Substitutions in a minibinder against a DUF3343 domain-containing protein

The target was a DUF3343 domain-containing protein from a Bacilli bacterium. Its site comprised a helix bearing both hydrophobic and charged side chains, together with neighboring strands and loops. All structures and effects on binding described here were computed, and none has been tested experimentally.

Target sequence: MHSESLKLLITFPTISDAIALEKYCHLHNIPGRLIPTPRKYSSGCGHAWCTELDYREDIIQLMDKYQIDYDGIYEYI

Starting binder, 88 residues: SFKDMSPKELEEAKRRVIRAMRERYEEAKRILREYLPPEDAEEAISHLRQAYEALVKVVLEDDEQDPEDILERFLDYVEDLLEMSLNQ

Structure prediction before any mutation:
């Protein structure tokens, strides 16, 4: 843990995309949780995946492998 | 493990999980409507409903996922939604 608790946030076009990422993260033991999209980020699907910054590359590889669409990837507090 | 469950045991687990999800979903809707202005409550409920319906569908249709894991993730989502909505 760092003194600043920045997280990785992924937003999606549809809840189906968010659920797909959640599934494969769980199956691959990549920690994270589905949360409501914080109001600071764009509208659209109101669901986001939140995890530790260290998993950024793992998440990108999973989304590419399973063809999961996303809207954005952010650092979030 | 859930993969060792008989078909009957799995069906019973799914029913129990869906009941628990529904009870929490209905409770969360009541809380949101009680503590938020109507417009804000209905916006939060729209997100809640989408998550609820999607995860119930996963319980019913995705045999690769343990129903108990889905319940835990839904309960966590509800807790986050309530905290984010009520704490402005």
């Amino acid at each position: 843990m760092h003194s600043e608790s920045l997280k990785l946030l992924i937003t999606f076009p549809t809840i189906s995309d968010a659920i797909a990422l959640e599934k494969y993260c769980h199956l691959h033991n990549i920690p994270g949780r589905l949360i409501p999209t914080p109001r600071k980020y764009s509208s659209g699907c109101g669901h986001a995946w939140c995890t530790e910054l260290d998993y950024r590359e793992d998440i990108i590889q999973l989304m590419d492998k399973y063809q999961i669409d996303y809207d954005g990837i952010y650092e979030y507090i | 493990s859930f993969k060792d469950m008989s078909p009957k045991e799995l069906e019973e687990a799914k029913r129990r999980v869906i009941r628990a999800m529904r009870e929490r979903y209905e409770e969360a809707k009541r809380i949101l409507r009680e503590y938020l202005p109507p417009e804000d409550a209905e916006e939060a409920i729209s997100h809640l409903r989408q998550a609820y319906e999607a995860l119930v569908k996963v319980v019913l249709e995705d045999d690769e996922q343990d129903p108990e894991d889905i319940l835990e993730r839904f309960l966590d989502y509800v807790e986050d939604l309530l905290e984010m909505s009520l704490n402005q």

The binder met the site with its second and third helices and the loop between them. Each variant was built on the incumbent, the best design up to that point. Substitutions always refer to the binder.

The first variant combined Q65Y in the loop with R73H in helix 3. Q65 had packed against target K23, and R73 had formed a salt bridge with target E22. Predicted affinity fell far below the incumbent's. Y65 touched target K23 and H26, and H73 hydrogen-bonded to E22, but binder E64 let go of K23. The lost charge pairs may explain the drop, though neither substitution was isolated.

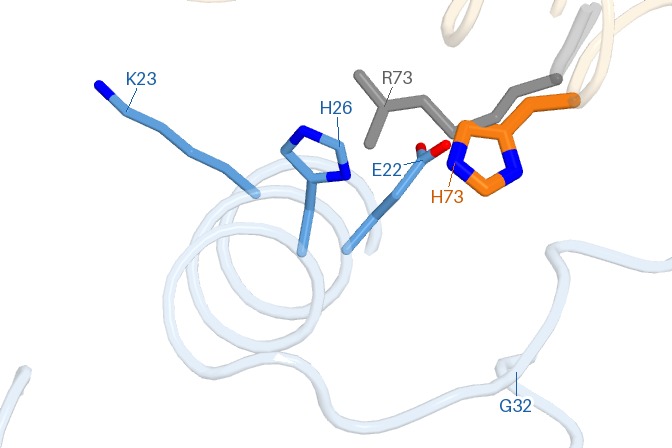
R73H near target E22, K23 and H26, with the old side chain gray, the new one orange and target residues blue. Dashes in these pictures mark polar contacts in a single prediction; the description keeps to bonds found in a majority of the models.

D69N altered a helix 3 aspartate that packed on target H26 and hydrogen-bonded to it. Modeled binding held, and the incumbent stayed. N69 kept only the packing, while binder Q50 gained a hydrogen bond to target H47. Neither the charge nor the bond to H26 appeared essential.

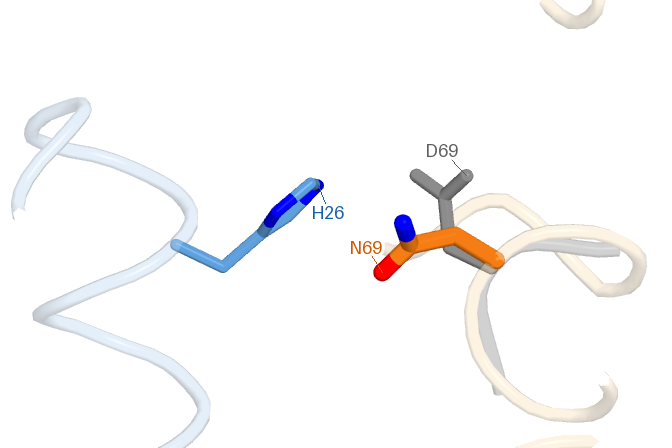
D69N beside target H26.

With V58R, at a helix 2 position that only grazed target I19, the binder was predicted to bind far worse. No reliable pose emerged, so I can only suggest that a long, positive side chain fitted poorly so near target K23.

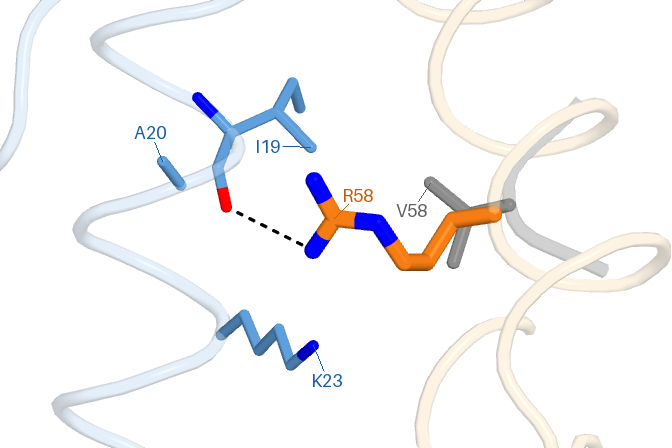
V58R with target I19, A20 and K23.

Y77R replaced a helix 3 tyrosine that lay against target L34, I35, P36 and H47 and hydrogen-bonded to that histidine. Computed affinity dropped far below the incumbent's. The complex could not be modeled with confidence; presumably a flexible, charged chain was a poor substitute for a ring on this largely nonpolar patch.

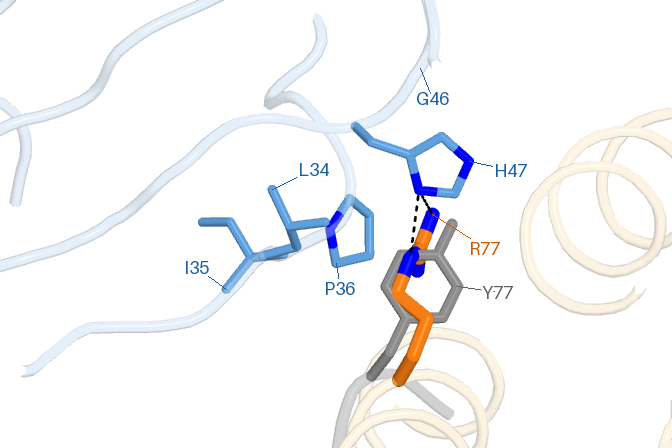
Y77R with target L34, I35, P36, G46 and H47.

Y77V put a small hydrophobe in place of the same ring. Predicted binding worsened sharply, again without a dependable pose. Hydrophobicity alone seemed insufficient, probably because valine could not span the patch.

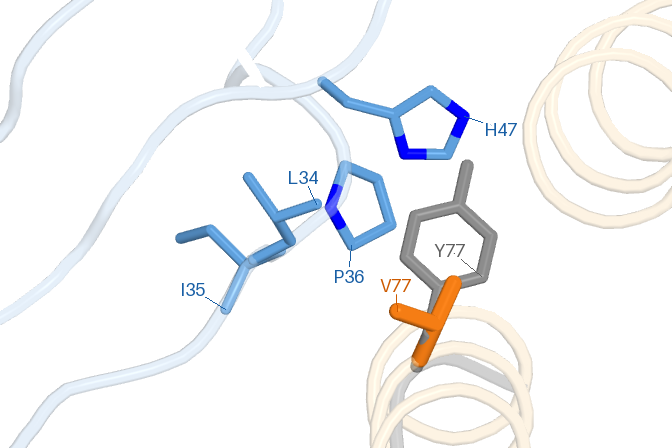
Y77V with target L34, I35, P36 and H47.

With D69V replacing the aspartate on target H26, the binder was expected to bind worse. V69 still packed there without a hydrogen bond, and binder E64 lost its packing on target K23. Since asparagine had given up that bond harmlessly, valine's nonpolar, branched shape, awkward in a helix, was the likelier problem.

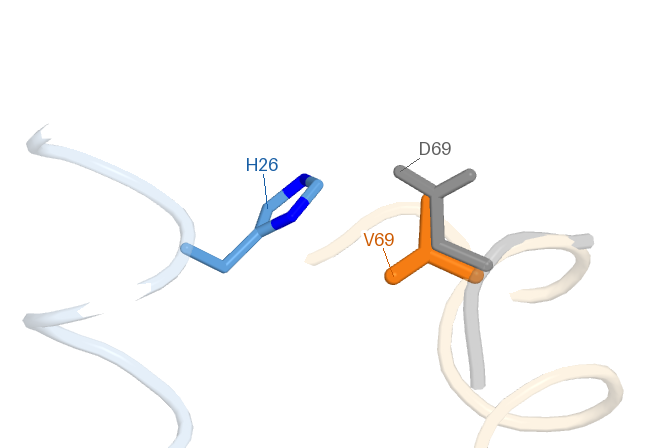
D69V beside target H26.

D62M removed a loop aspartate that formed a salt bridge with target K23. Modeled affinity ended far below the incumbent's. M62 found no stable partner, and binder E64 and Q65 also came off K23, suggesting that D62 helped hold the whole loop against the lysine.

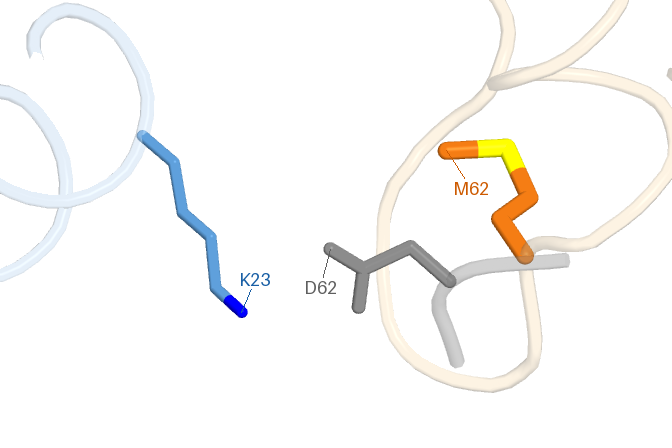
D62M near target K23.

E43F and R73I together replaced the binder's salt-bridge partners for target R39 and E22, respectively. Computed binding worsened greatly. Both new side chains merely packed on those residues, and the backbone hydrogen bond between binder H47 and target H47 disappeared. Nonpolar contact apparently could not replace charge pairing, though the two effects could not be separated.

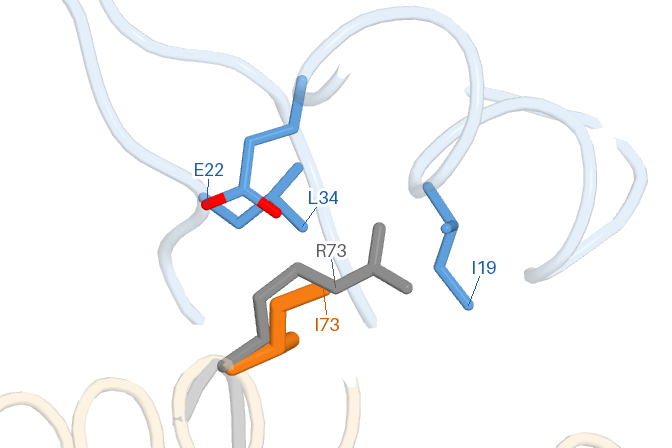
R73I with target I19, E22 and L34, the old binder overlaid on the new pose.

With R73N alone shortening the arginine paired with target E22, the binder was predicted to bind far worse. N73 hydrogen-bonded to E22, but binder D69 lost target H26 and binder E64 stopped packing on target K23. Arginine's reach and charge probably helped seat this stretch.

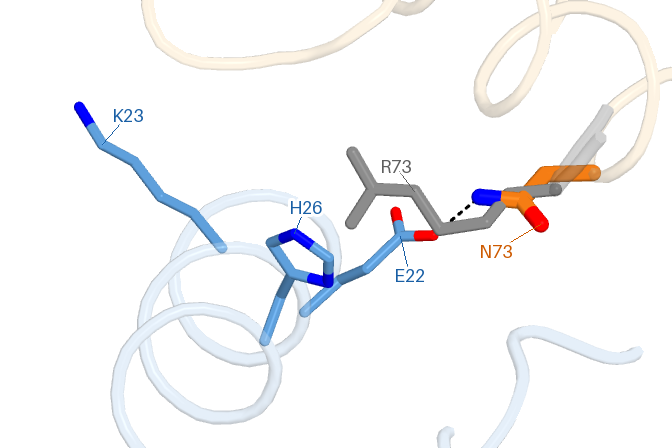
R73N with target E22, K23 and H26.

D80S changed a helix 3 aspartate that paired with target R33 and packed on target I35. Predicted affinity rose above the incumbent's, and this variant took its place. S80 kept the packing and hydrogen-bonded to R33, while binder D76 gained a backbone hydrogen bond with R33. The smaller residue may have let the helix settle against the strand, outweighing the lost salt bridge.

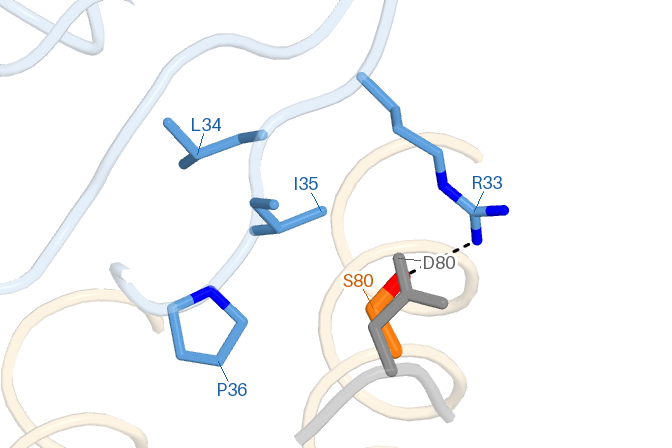
D80S with target R33, L34, I35 and P36.

D69V was then tried on the S80 background, again replacing the hydrogen-bond partner of target H26. Modeled binding worsened. V69 kept its packing, but binder E64 no longer packed on target K23, nor binder R73 on H26. As before, valine seemed to unsettle its neighbors.

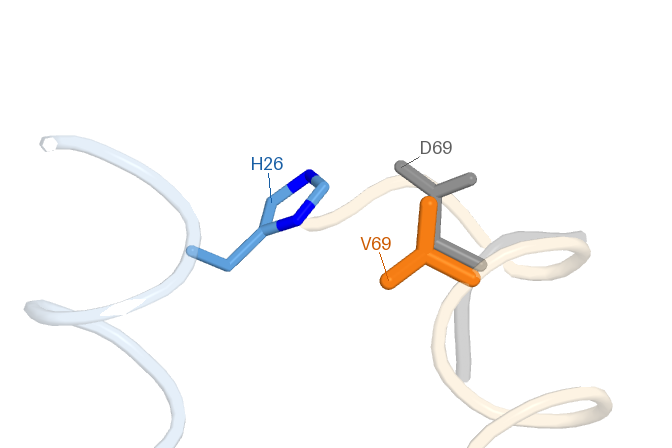
D69V on the S80 background, beside target H26.

With E64M in place of the loop glutamate that packed on and paired with target K23, the binder was expected to bind worse. M64 made no lasting contact. The penalty was smaller than for D62M, perhaps because the other loop contacts survived.

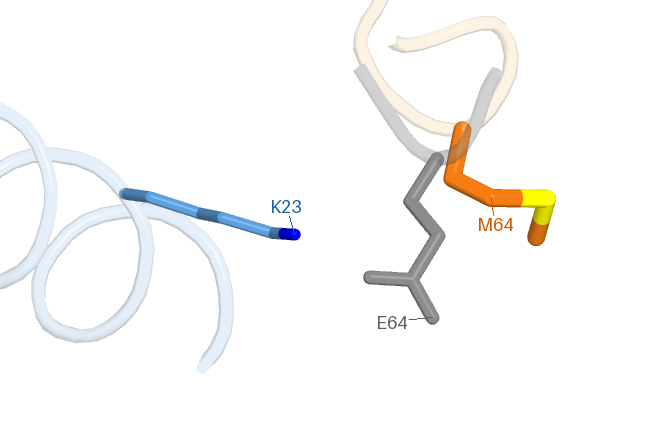
E64M near target K23.

Y77F and L81E came together in helix 3, where Y77 covered target L34, I35, P36 and H47, and L81 rested on P36. Computed affinity fell below the incumbent's. F77 retained the packing without the hydrogen bond, E81 still touched P36, and binder D76 lost its backbone bond with target R33. A carboxylate against proline was a plausible cost, but the missing hydroxyl could have contributed.

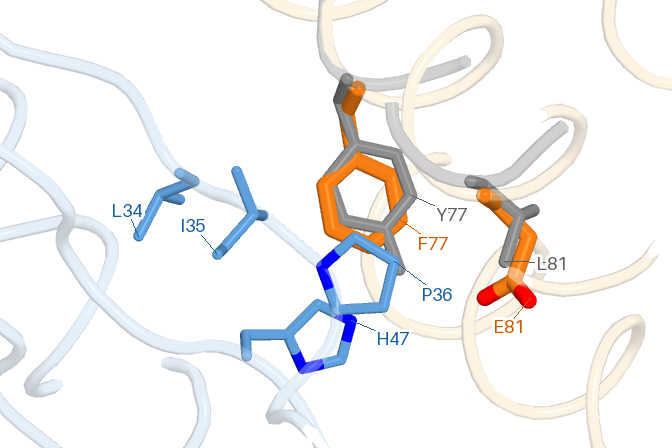
Y77F and L81E with target L34, I35, P36 and H47.

A51M enlarged a helix 2 alanine that scarcely reached target I15 and H47. Predicted binding improved, making this the incumbent. M51 packed against target I15, I19, L34 and H47, apparently filling unused space between the target's helix and strands. That seemed to outweigh the loss of the backbone hydrogen bonds involving binder H47 and D76.

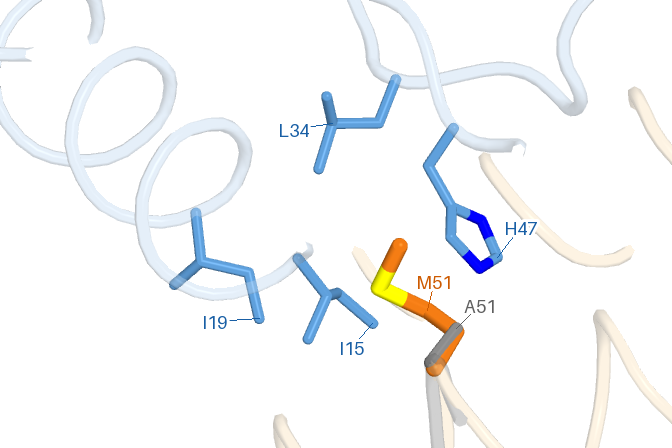
A51M with target I15, I19, L34 and H47.

With M51F and Y77F, replacing the methionine in that space and the tyrosine on the adjacent strands, the binder was predicted to bind about the same, and the incumbent stayed. Both rings kept their predecessors' packing partners. Target H47 lost its hydrogen bonds to binder residues 77 and 50 and its packing with binder H47, but regained the backbone bond with the latter. Unless the effects offset each other, the ring at 77 mattered more than its hydroxyl.

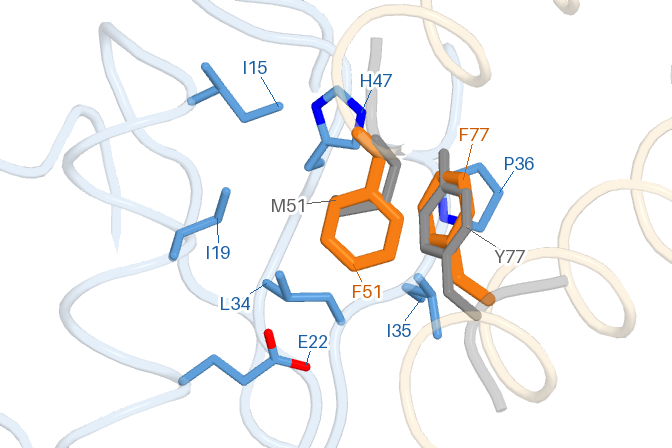
Y77F and M51F with target I15, I19, E22, L34, I35, P36 and H47.

The next variant paired H47S with M84W. Binder H47 had packed on target G46 and H47, and M84 on target I35, P36 and P38. Modeled affinity slipped below the incumbent's. S47 touched P36 and made a backbone hydrogen bond with target H47, while W84 missed P38. Binder Q50 and R73 found new contacts, but the salt bridges to target K23 and the hydrogen bond to target H26 broke. Such distant changes suggested a shifted binder, with neither substitution clearly responsible.

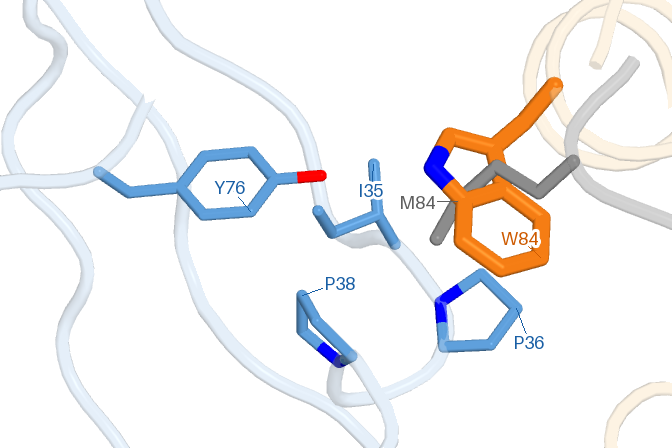
M84W with target I35, P36, P38 and Y76.

L55K and E83Y altered a helix 2 leucine on target I19 and a helix 3 glutamate with no steady partner. Computed binding improved, and the pair was carried forward. K55 formed a salt bridge with target E22, Y83 packed on target H2, and binder D76 and E79 engaged target R33, the latter through a salt bridge. Better charge pairing was a possible cause, though this variant alone could not apportion credit.

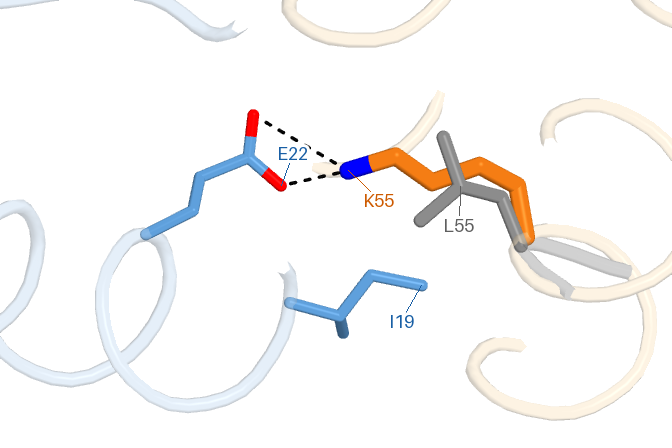
L55K with target I19 and E22.

With Y83D replacing the tyrosine on target H2, the binder was expected to bind about the same, and Y83 was retained. D83 had no persistent contact, so packing on H2 looked dispensable, pointing to K55 as the likelier source of the preceding gain.

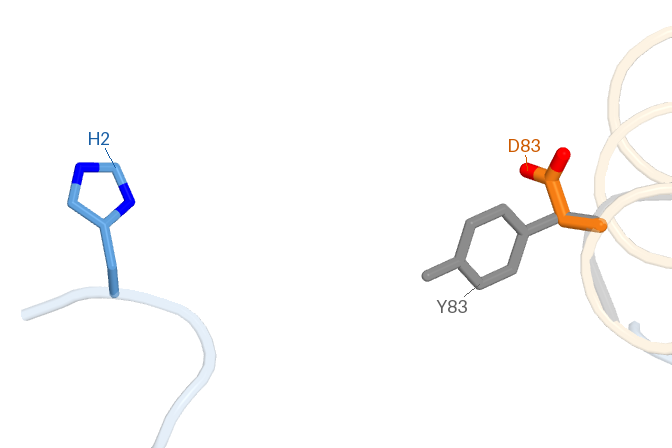
Y83D near target H2.

M51Q put a polar side chain of similar length where methionine touched target I15, L34 and H47. Predicted affinity stayed level with the incumbent's, so M51 remained. Q51 packed on and hydrogen-bonded to target H47, binder A54 reached target I19, and binder H47 lost its packing on target H47. The new contacts may have compensated for reduced hydrophobic burial.

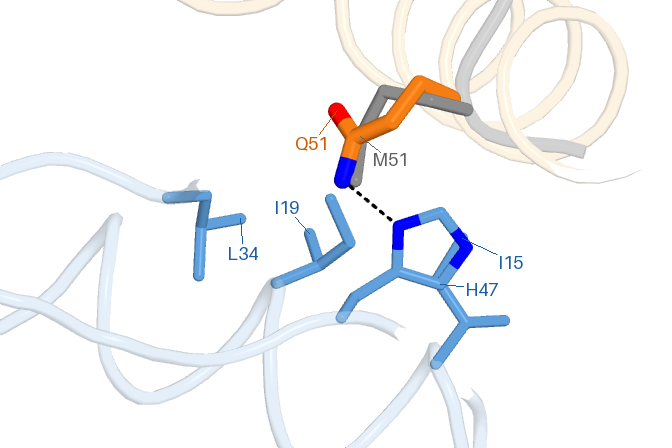
M51Q with target I15, I19, L34 and H47.

The best design carried A51M, L55K, D80S and E83Y. It had a confidently modeled interface and was predicted to bind far better than the starting binder.

Final sequence: SFKDMSPKELEEAKRRVIRAMRERYEEAKRILREYLPPEDAEEAISHLRQMYEAKVKVVLEDDEQDPEDILERFLDYVESLLYMSLNQ

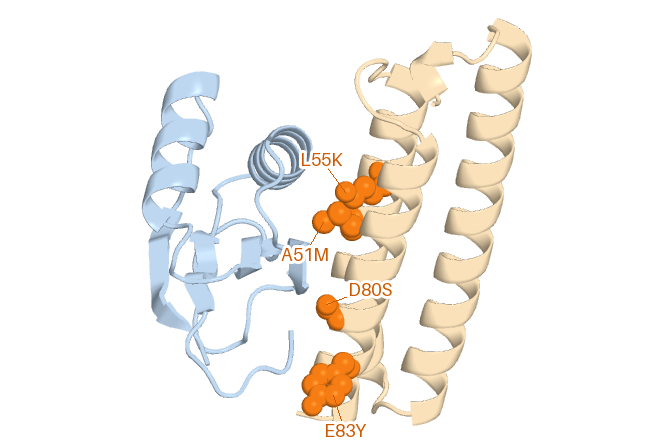
The final complex, with the target pale blue, the binder pale orange and side chains differing from the start as orange spheres.

For this target, the predictions favor an aromatic ring at binder position 77, covering target L34, I35, P36 and H47, and a side chain larger than alanine at 51, whether methionine, glutamine or probably phenylalanine. Around this core they favor acidic D62 and E64 at target K23, lysine at 55 opposite target E22, arginine at 73, a polar residue at 69 beside target H26, and a small serine at 80 near target R33. R73 only packed on E22 and H26 in the final model, so its value may extend beyond a salt bridge. Position 83 appears permissive, while binder E43, H47, L81 and M84 are reasonable to keep, although they were changed only in pairs. The models argue against arginine at 58 or 77, valine at 69 or 77, shortening R73, and exchanging the loop's acids for hydrophobes.